# Side-chain replacements in an antibody Fv against a DUF1659 protein

The antibody Fv covered one face of a helix, together with neighbouring strands and loops, on a DUF1659 domain-containing protein from Lactobacillaceae. Leucines, an isoleucine and a proline made much of this surface nonpolar, with polar and charged side chains alongside them. Everything said here about binding came from computed structures and outcomes, not from measurements.

Target sequence: MAVQTVFNSSKLRIDYMKEGSEKLKSLTLTNLDKNATNEQIGQIVDSVKPLINGTIAAFYLTKVERGIDDAD

Starting Fv: VH: EVQLVQSGAEVKKPGESLKISCKGSGYTFTVDVIGWVRQMPGKGLEWMGMIIPLIGYSYYSEKFKVQVTISADKSISTAYLQWSSLKASDTAMYYCARQNSKLGFALDYWGQGTLVTVSS VL: DIVMTQTPLSLSVTPGQPASISCRSSQSLVSVKGKNQLHWYLQKPGQSPQLLIYEASKRFSGVPDRFSGSGSGTDFTLKISRVEAEDVGVYYCMQSVGAPLTFGQGTKVEIK

Binder residues carry the label HC (heavy chain) or LC (light chain) and are numbered sequentially along each chain, not by an antibody scheme. Each mutant was compared with the parent sequence, meaning the best design at that point.

## Lysine in place of LC Ser96

LC Ser96, in CDR-L3, only grazed target Pro50. Lysine here was predicted to weaken binding greatly, and the parent sequence was kept. The mutant could not be placed on the target with confidence, so its contacts were unknown. A long, charged side chain may have been hard to accommodate beside the proline ring.

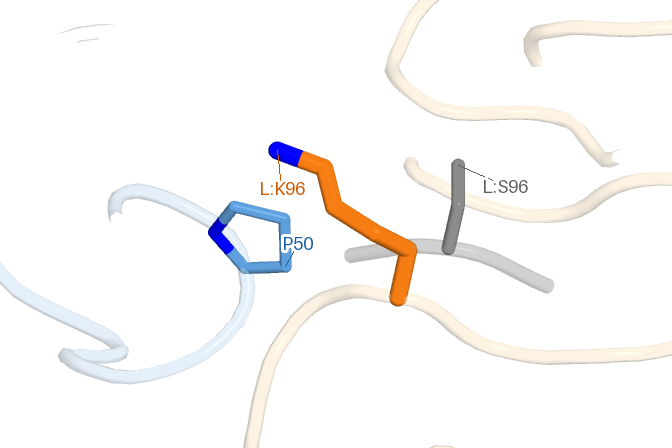
Lysine in place of LC Ser96 near target Pro50, with the old side chain gray, the new one orange and the target blue. Each close-up shows one of several predicted models, with close polar atoms joined by dashes; only those that persist from model to model count as bonds in the text.

## Tryptophan in place of HC Phe105 and isoleucine in place of LC Gly98

HC Phe105, in CDR-H3, lay across target Asp46, Ser47, Lys49 and Pro50, while LC Gly98 in CDR-L3 skimmed target Pro50 and Asn53. Predicted affinity was lower with the two replacements, and neither was retained. No reliable model of the complex emerged. Both added bulk near target Pro50, so crowding was plausible, but their effects could not be separated.

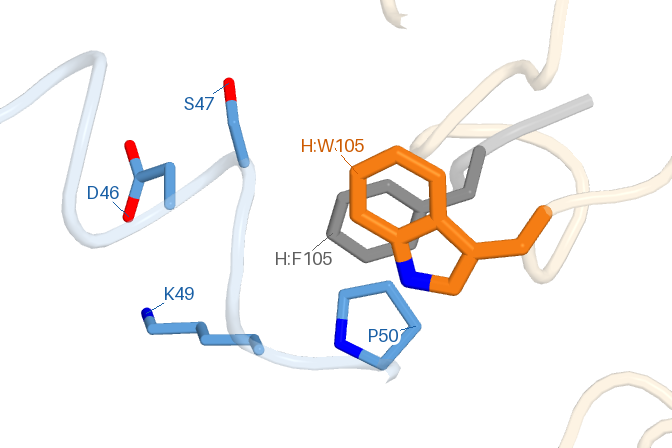
Tryptophan in place of HC Phe105, with target Asp46, Ser47, Lys49 and Pro50.

## Threonine in place of HC Ser101

HC Ser101, in CDR-H3, made marginal contact with target Asp46. Predicted binding was improved, and this mutant became the parent sequence. The threonine rested against target Ser47 on the helix. Threonine keeps the hydroxyl of serine and adds a methyl group, which probably filled a small gap while preserving the polarity suited to this spot.

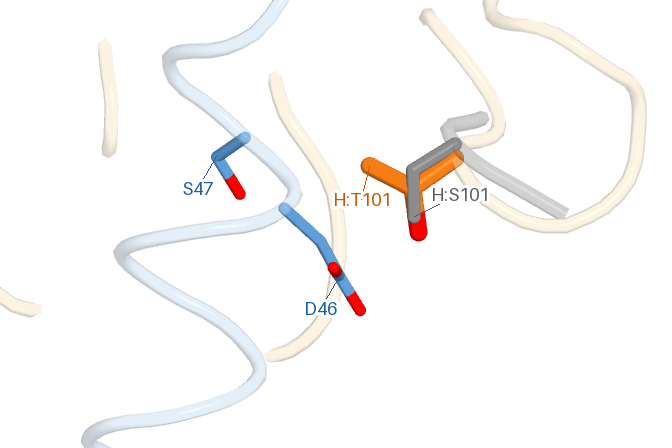
Threonine in place of HC Ser101, beside target Asp46 and Ser47.

## Threonine in place of LC Ser96

LC Ser96 sat just within reach of target Pro50. With threonine, predicted binding was essentially unchanged, so serine stayed. Contact with the proline remained faint. The position apparently accepted a small, neutral side chain more readily than lysine, but gained nothing from an extra methyl group.

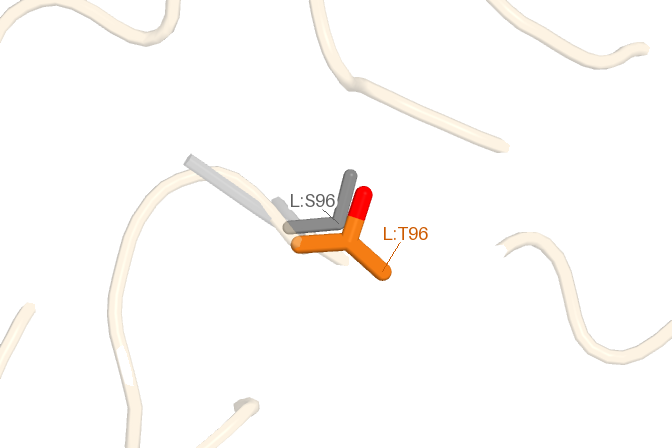
Threonine in place of LC Ser96, with no target residue near enough to be drawn.

## Threonine in place of LC Val32

LC Val32, in CDR-L1, leaned on target Gly54 in a strand. The replacement left predicted affinity about the same and was not carried forward. Threonine only brushed target Gly54 and Thr55. It resembles valine in shape, and loosening this small contact seemed to cost little.

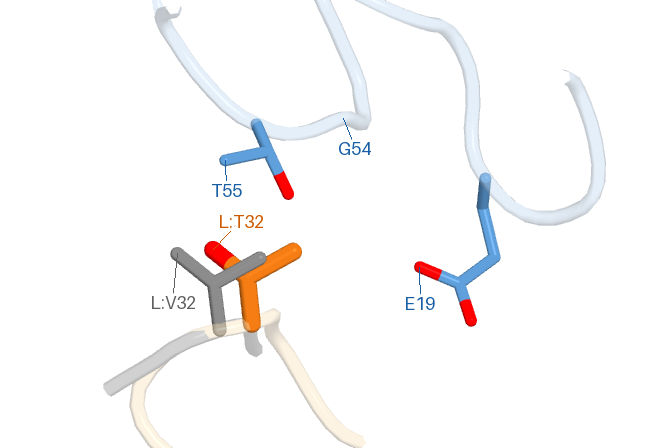
Threonine in place of LC Val32, with target Glu19, Gly54 and Thr55.

## Valine in place of HC Tyr57

HC Tyr57, in CDR-H2, lay against target Leu29 and Leu51. Valine was expected to hurt binding, and the tyrosine was retained.

The Fv shifted on the target, with the valine meeting target Leu29, Leu32 and Ile44 but not Leu51. New hydrogen bonds joined the backbone of HC Gly56 to target Asn31, and the backbone of HC Ser58 to that of target Thr30. HC Ile55 exchanged target Leu29 for Gln40, while HC Leu54 lost target Gln40 and Ile44. Valine was probably too short to span the two leucines, and the new contacts apparently did not make up for those lost.

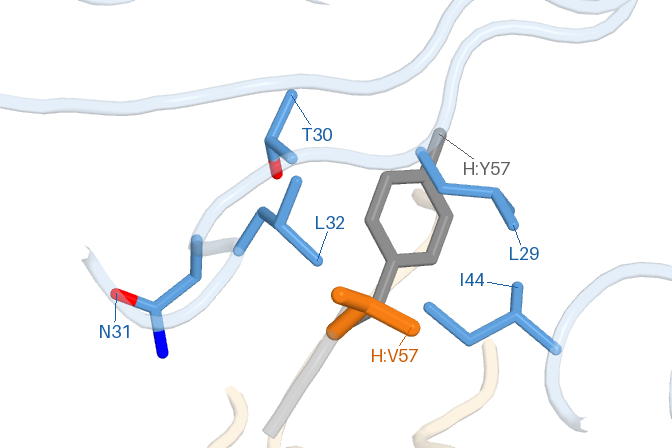
Valine in place of HC Tyr57, with the old binder laid onto the new pose near target Leu29, Thr30, Asn31, Leu32 and Ile44.

## Aspartate in place of HC Tyr59

HC Tyr59, also in CDR-H2, covered part of target Leu51. Predicted affinity was far lower with aspartate, and the mutant was set aside. The modelling gave no trustworthy bound arrangement. A likely reason was that a short carboxylate offers little nonpolar surface to a leucine and is costly to remove from water.

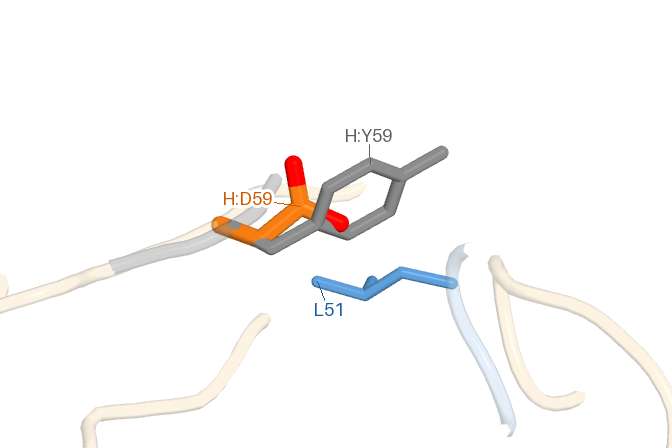
Aspartate in place of HC Tyr59, with target Leu51.

## Glutamine in place of HC Phe105

The ring of HC Phe105 contacted target Asp46, Ser47, Lys49 and Pro50, a mostly polar stretch of the helix. Glutamine was predicted to strengthen binding, and it joined HC Thr101 in the parent sequence.

The glutamine formed a hydrogen bond to the backbone of target Asp46 and stayed against Pro50. Nearby, HC Thr101 gained contact with target Asp46, and LC Ala99 with target Pro50. An amide can donate a hydrogen bond to a backbone carbonyl, which a phenyl ring cannot, and the slimmer side chain may also have let its neighbours settle closer.

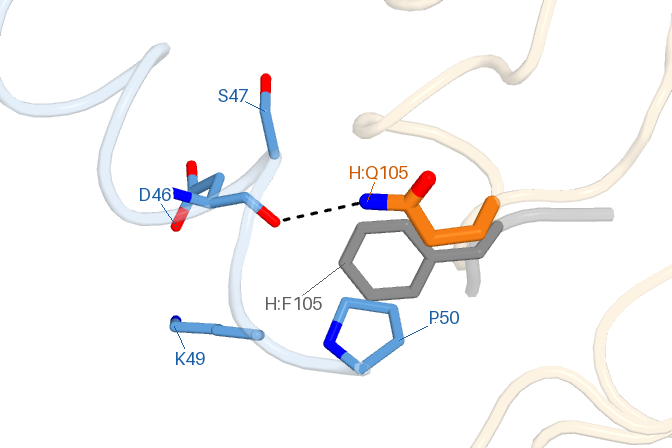
Glutamine in place of HC Phe105, among target Asp46, Ser47, Lys49 and Pro50.

## Aspartate in place of HC Tyr59, in the HC Gln105 background

In the updated parent sequence, HC Tyr59 still rested on target Leu51. Aspartate again sharply reduced predicted binding and was dropped. As before, the position of the Fv was uncertain. The new hydrogen bond from CDR-H3 apparently could not offset trading an aromatic ring for a charge beside the leucine.

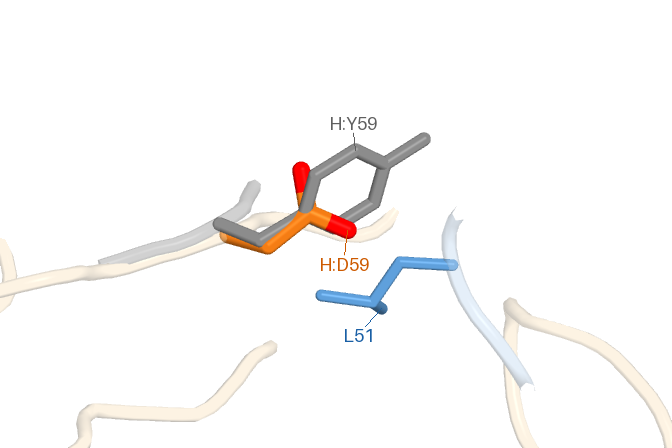
Aspartate in place of HC Tyr59, shown beside target Leu51.

## Proline in place of HC Val33

HC Val33, in CDR-H1, touched target Ser47. Proline was expected neither to help nor to hurt, and valine remained. The proline kept that contact, and the backbone of HC Val31 gained a hydrogen bond to the same serine. Either compact nonpolar residue seemed adequate, although the contacts did not explain why the added bond brought no benefit.

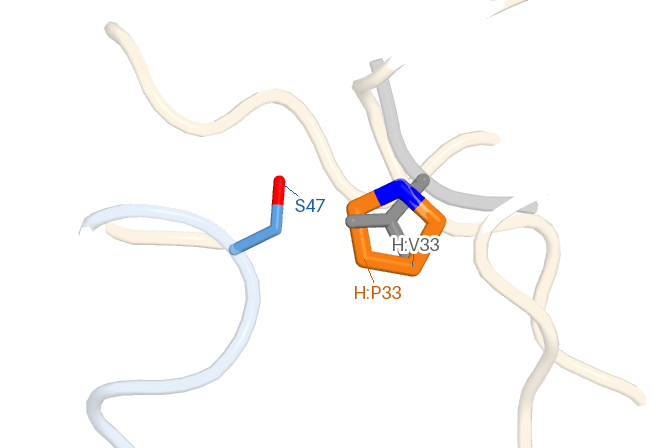
Proline in place of HC Val33, next to target Ser47.

## Histidine in place of HC Val31 and isoleucine in place of LC Val97

HC Val31, in CDR-H1, sat against target Gln43, and LC Val97 in CDR-L3 lightly met target Pro50 and Asn53. Predicted binding was about the same for this pair, which was not adopted. Histidine maintained the contact with target Gln43, while isoleucine grazed target Lys49, Pro50 and Asn53. LC Val32 lost its contact with target Gly54. Neither replacement appeared to add a substantial interaction, though opposing effects could have cancelled.

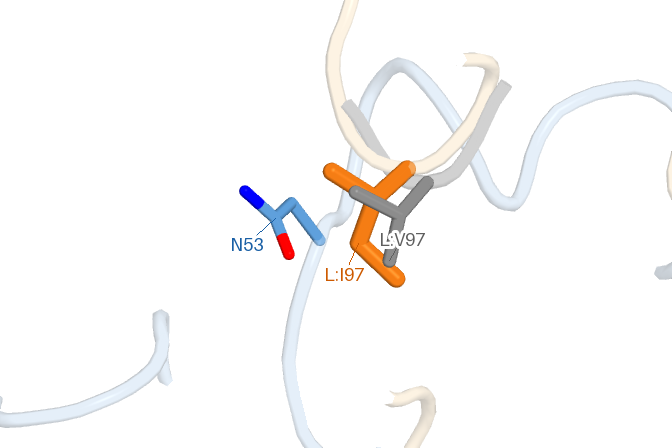
Isoleucine in place of LC Val97, with target Asn53.

## Tryptophan in place of HC Tyr59

The partner of HC Tyr59 was target Leu51. Predicted affinity held steady with tryptophan, so the parent sequence stood. The indole lay against the same leucine and found no further partner. Taken with the aspartate mutants, this suggested that the position needed a nonpolar face, and that one ring supplied enough.

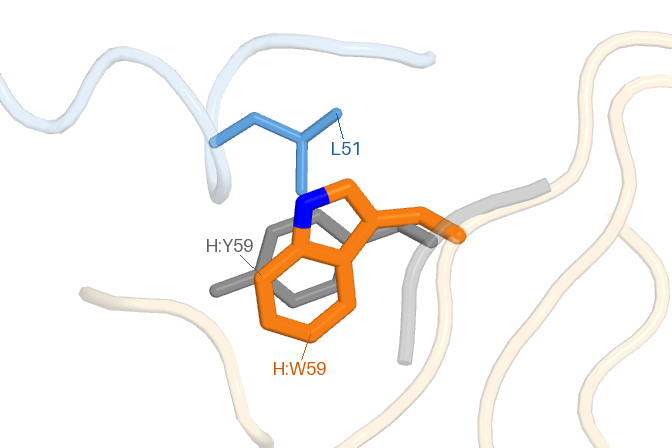
Tryptophan in place of HC Tyr59, with target Leu51.

## Tryptophan in place of LC Leu101

LC Leu101, in CDR-L3, had only a glancing contact with target Pro50. The replacement was predicted to weaken binding severely and was discarded. Tryptophan made fuller contact with the proline, but LC Ala99 no longer nestled against that residue. HC Val33 also lost target Ser47, and LC Val32 lost target Gly54. The large ring may have acted as a wedge, gaining its own contact at the expense of both chains.

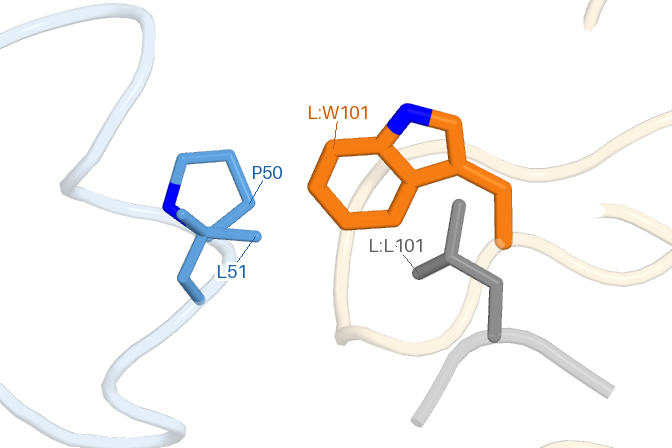
Tryptophan in place of LC Leu101, near target Pro50 and Leu51.

## Phenylalanine in place of HC Tyr57 and leucine in place of LC Ala99

HC Tyr57 bridged target Leu29 and Leu51. LC Ala99, in CDR-L3, touched target Pro50 and Leu51 and shared a backbone-to-backbone hydrogen bond with the proline. Together the replacements reduced predicted binding, and neither was kept.

Both new residues preserved those contacts, but HC Met50 lost its hold on target Leu51. The larger LC side chain may have crowded that area, although a cost from removing the tyrosine hydroxyl could not be excluded.

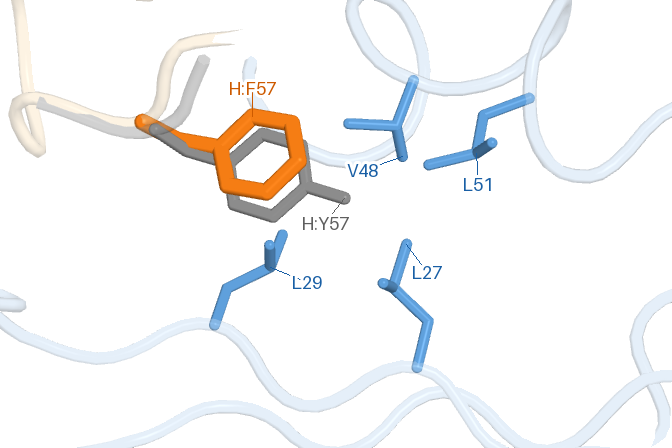
Phenylalanine in place of HC Tyr57, with target Leu27, Leu29, Val48 and Leu51.

## Valine in place of HC Leu54 and arginine in place of HC Tyr57

Within CDR-H2, HC Leu54 contacted target Gln40 and Ile44, and HC Tyr57 contacted target Leu29 and Leu51. This mutant had much lower predicted affinity and went no further. No dependable binding geometry was obtained. Valine might have fallen short of the helix, and arginine would have brought a charge to the leucine patch, but neither replacement was tested alone.

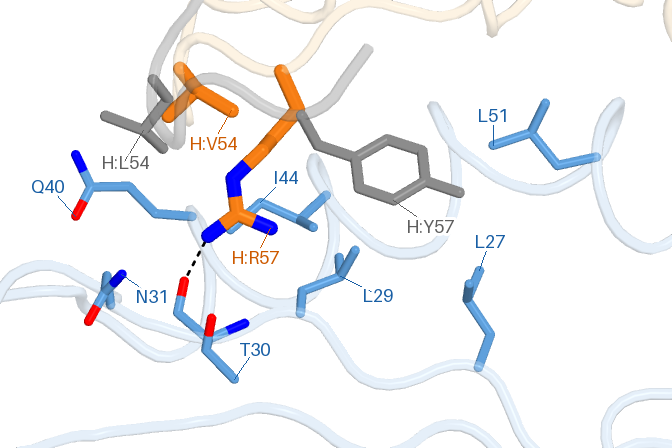
Arginine in place of HC Tyr57 and valine in place of HC Leu54, with target residues including Leu29, Gln40, Ile44 and Leu51.

## Lysine in place of HC Val31 and aspartate in place of LC Gly98

HC Val31 lay against target Gln43, while LC Gly98 scarcely reached target Pro50 and Asn53. The pair was expected to help binding, and both replacements were carried forward.

The lysine formed a salt bridge with target Glu39 while still touching Gln43. The aspartate formed another with target Lys18 and rested against Asn53. Matching charges at the rim, where they can stay partly hydrated, probably accounted for the gain, although the share of each replacement was unknown.

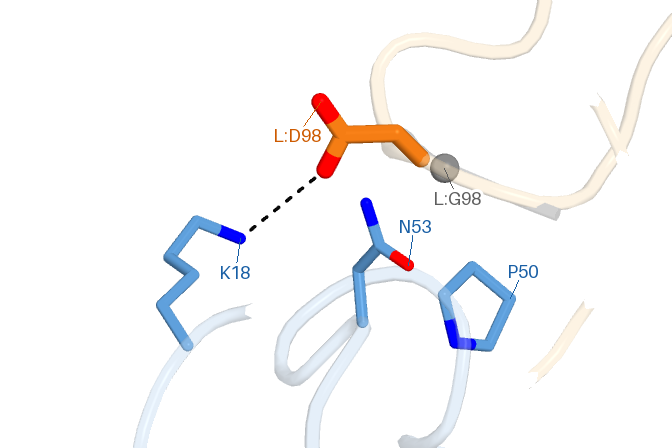
Aspartate in place of LC Gly98, with target Lys18, Pro50 and Asn53.

## The final Fv and what the target favored

The best design overall carried lysine in place of HC Val31, threonine in place of HC Ser101, glutamine in place of HC Phe105 and aspartate in place of LC Gly98. Its predicted binding was greatly improved over the start, and its interface was modelled with moderate confidence.

Final Fv: VH: EVQLVQSGAEVKKPGESLKISCKGSGYTFTKDVIGWVRQMPGKGLEWMGMIIPLIGYSYYSEKFKVQVTISADKSISTAYLQWSSLKASDTAMYYCARQNTKLGQALDYWGQGTLVTVSS VL: DIVMTQTPLSLSVTPGQPASISCRSSQSLVSVKGKNQLHWYLQKPGQSPQLLIYEASKRFSGVPDRFSGSGSGTDFTLKISRVEAEDVGVYYCMQSVDAPLTFGQGTKVEIK

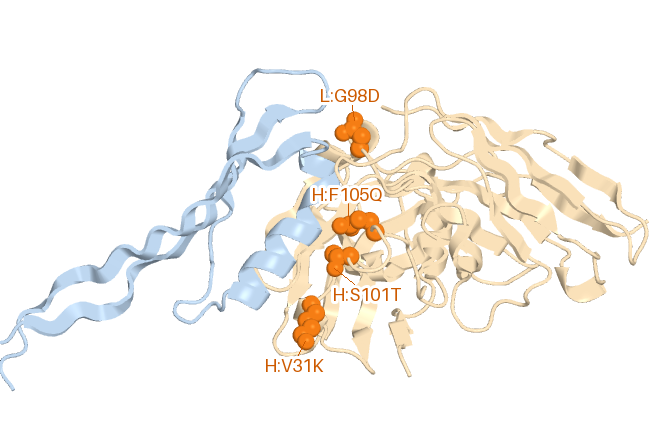
The whole final complex, with the target pale blue, the binder pale orange and the side chains that differ from the start as orange spheres.

The predictions favored a nonpolar CDR-H2 over target Leu29, Leu32, Ile44 and Leu51. HC Met50, Leu54 and Ile55 contributed to that cover, along with tyrosine at HC 57 and either tyrosine or tryptophan at HC 59. Near target Asp46 and Ser47, they favored neutral polar side chains: threonine at HC 101 and a hydrogen-bonding glutamine at HC 105. At the rim, they favored lysine at HC 31 together with aspartate at LC 98, facing target Glu39 and Lys18.

The changes to avoid, by the same predictions, were a charge beside the target's leucines, a short side chain at HC 57, and long or bulky CDR-L3 residues around target Pro50. There the models favored serine or threonine at LC 96 and leucine over tryptophan at LC 101, with LC Ala99 holding its backbone hydrogen bond to the proline.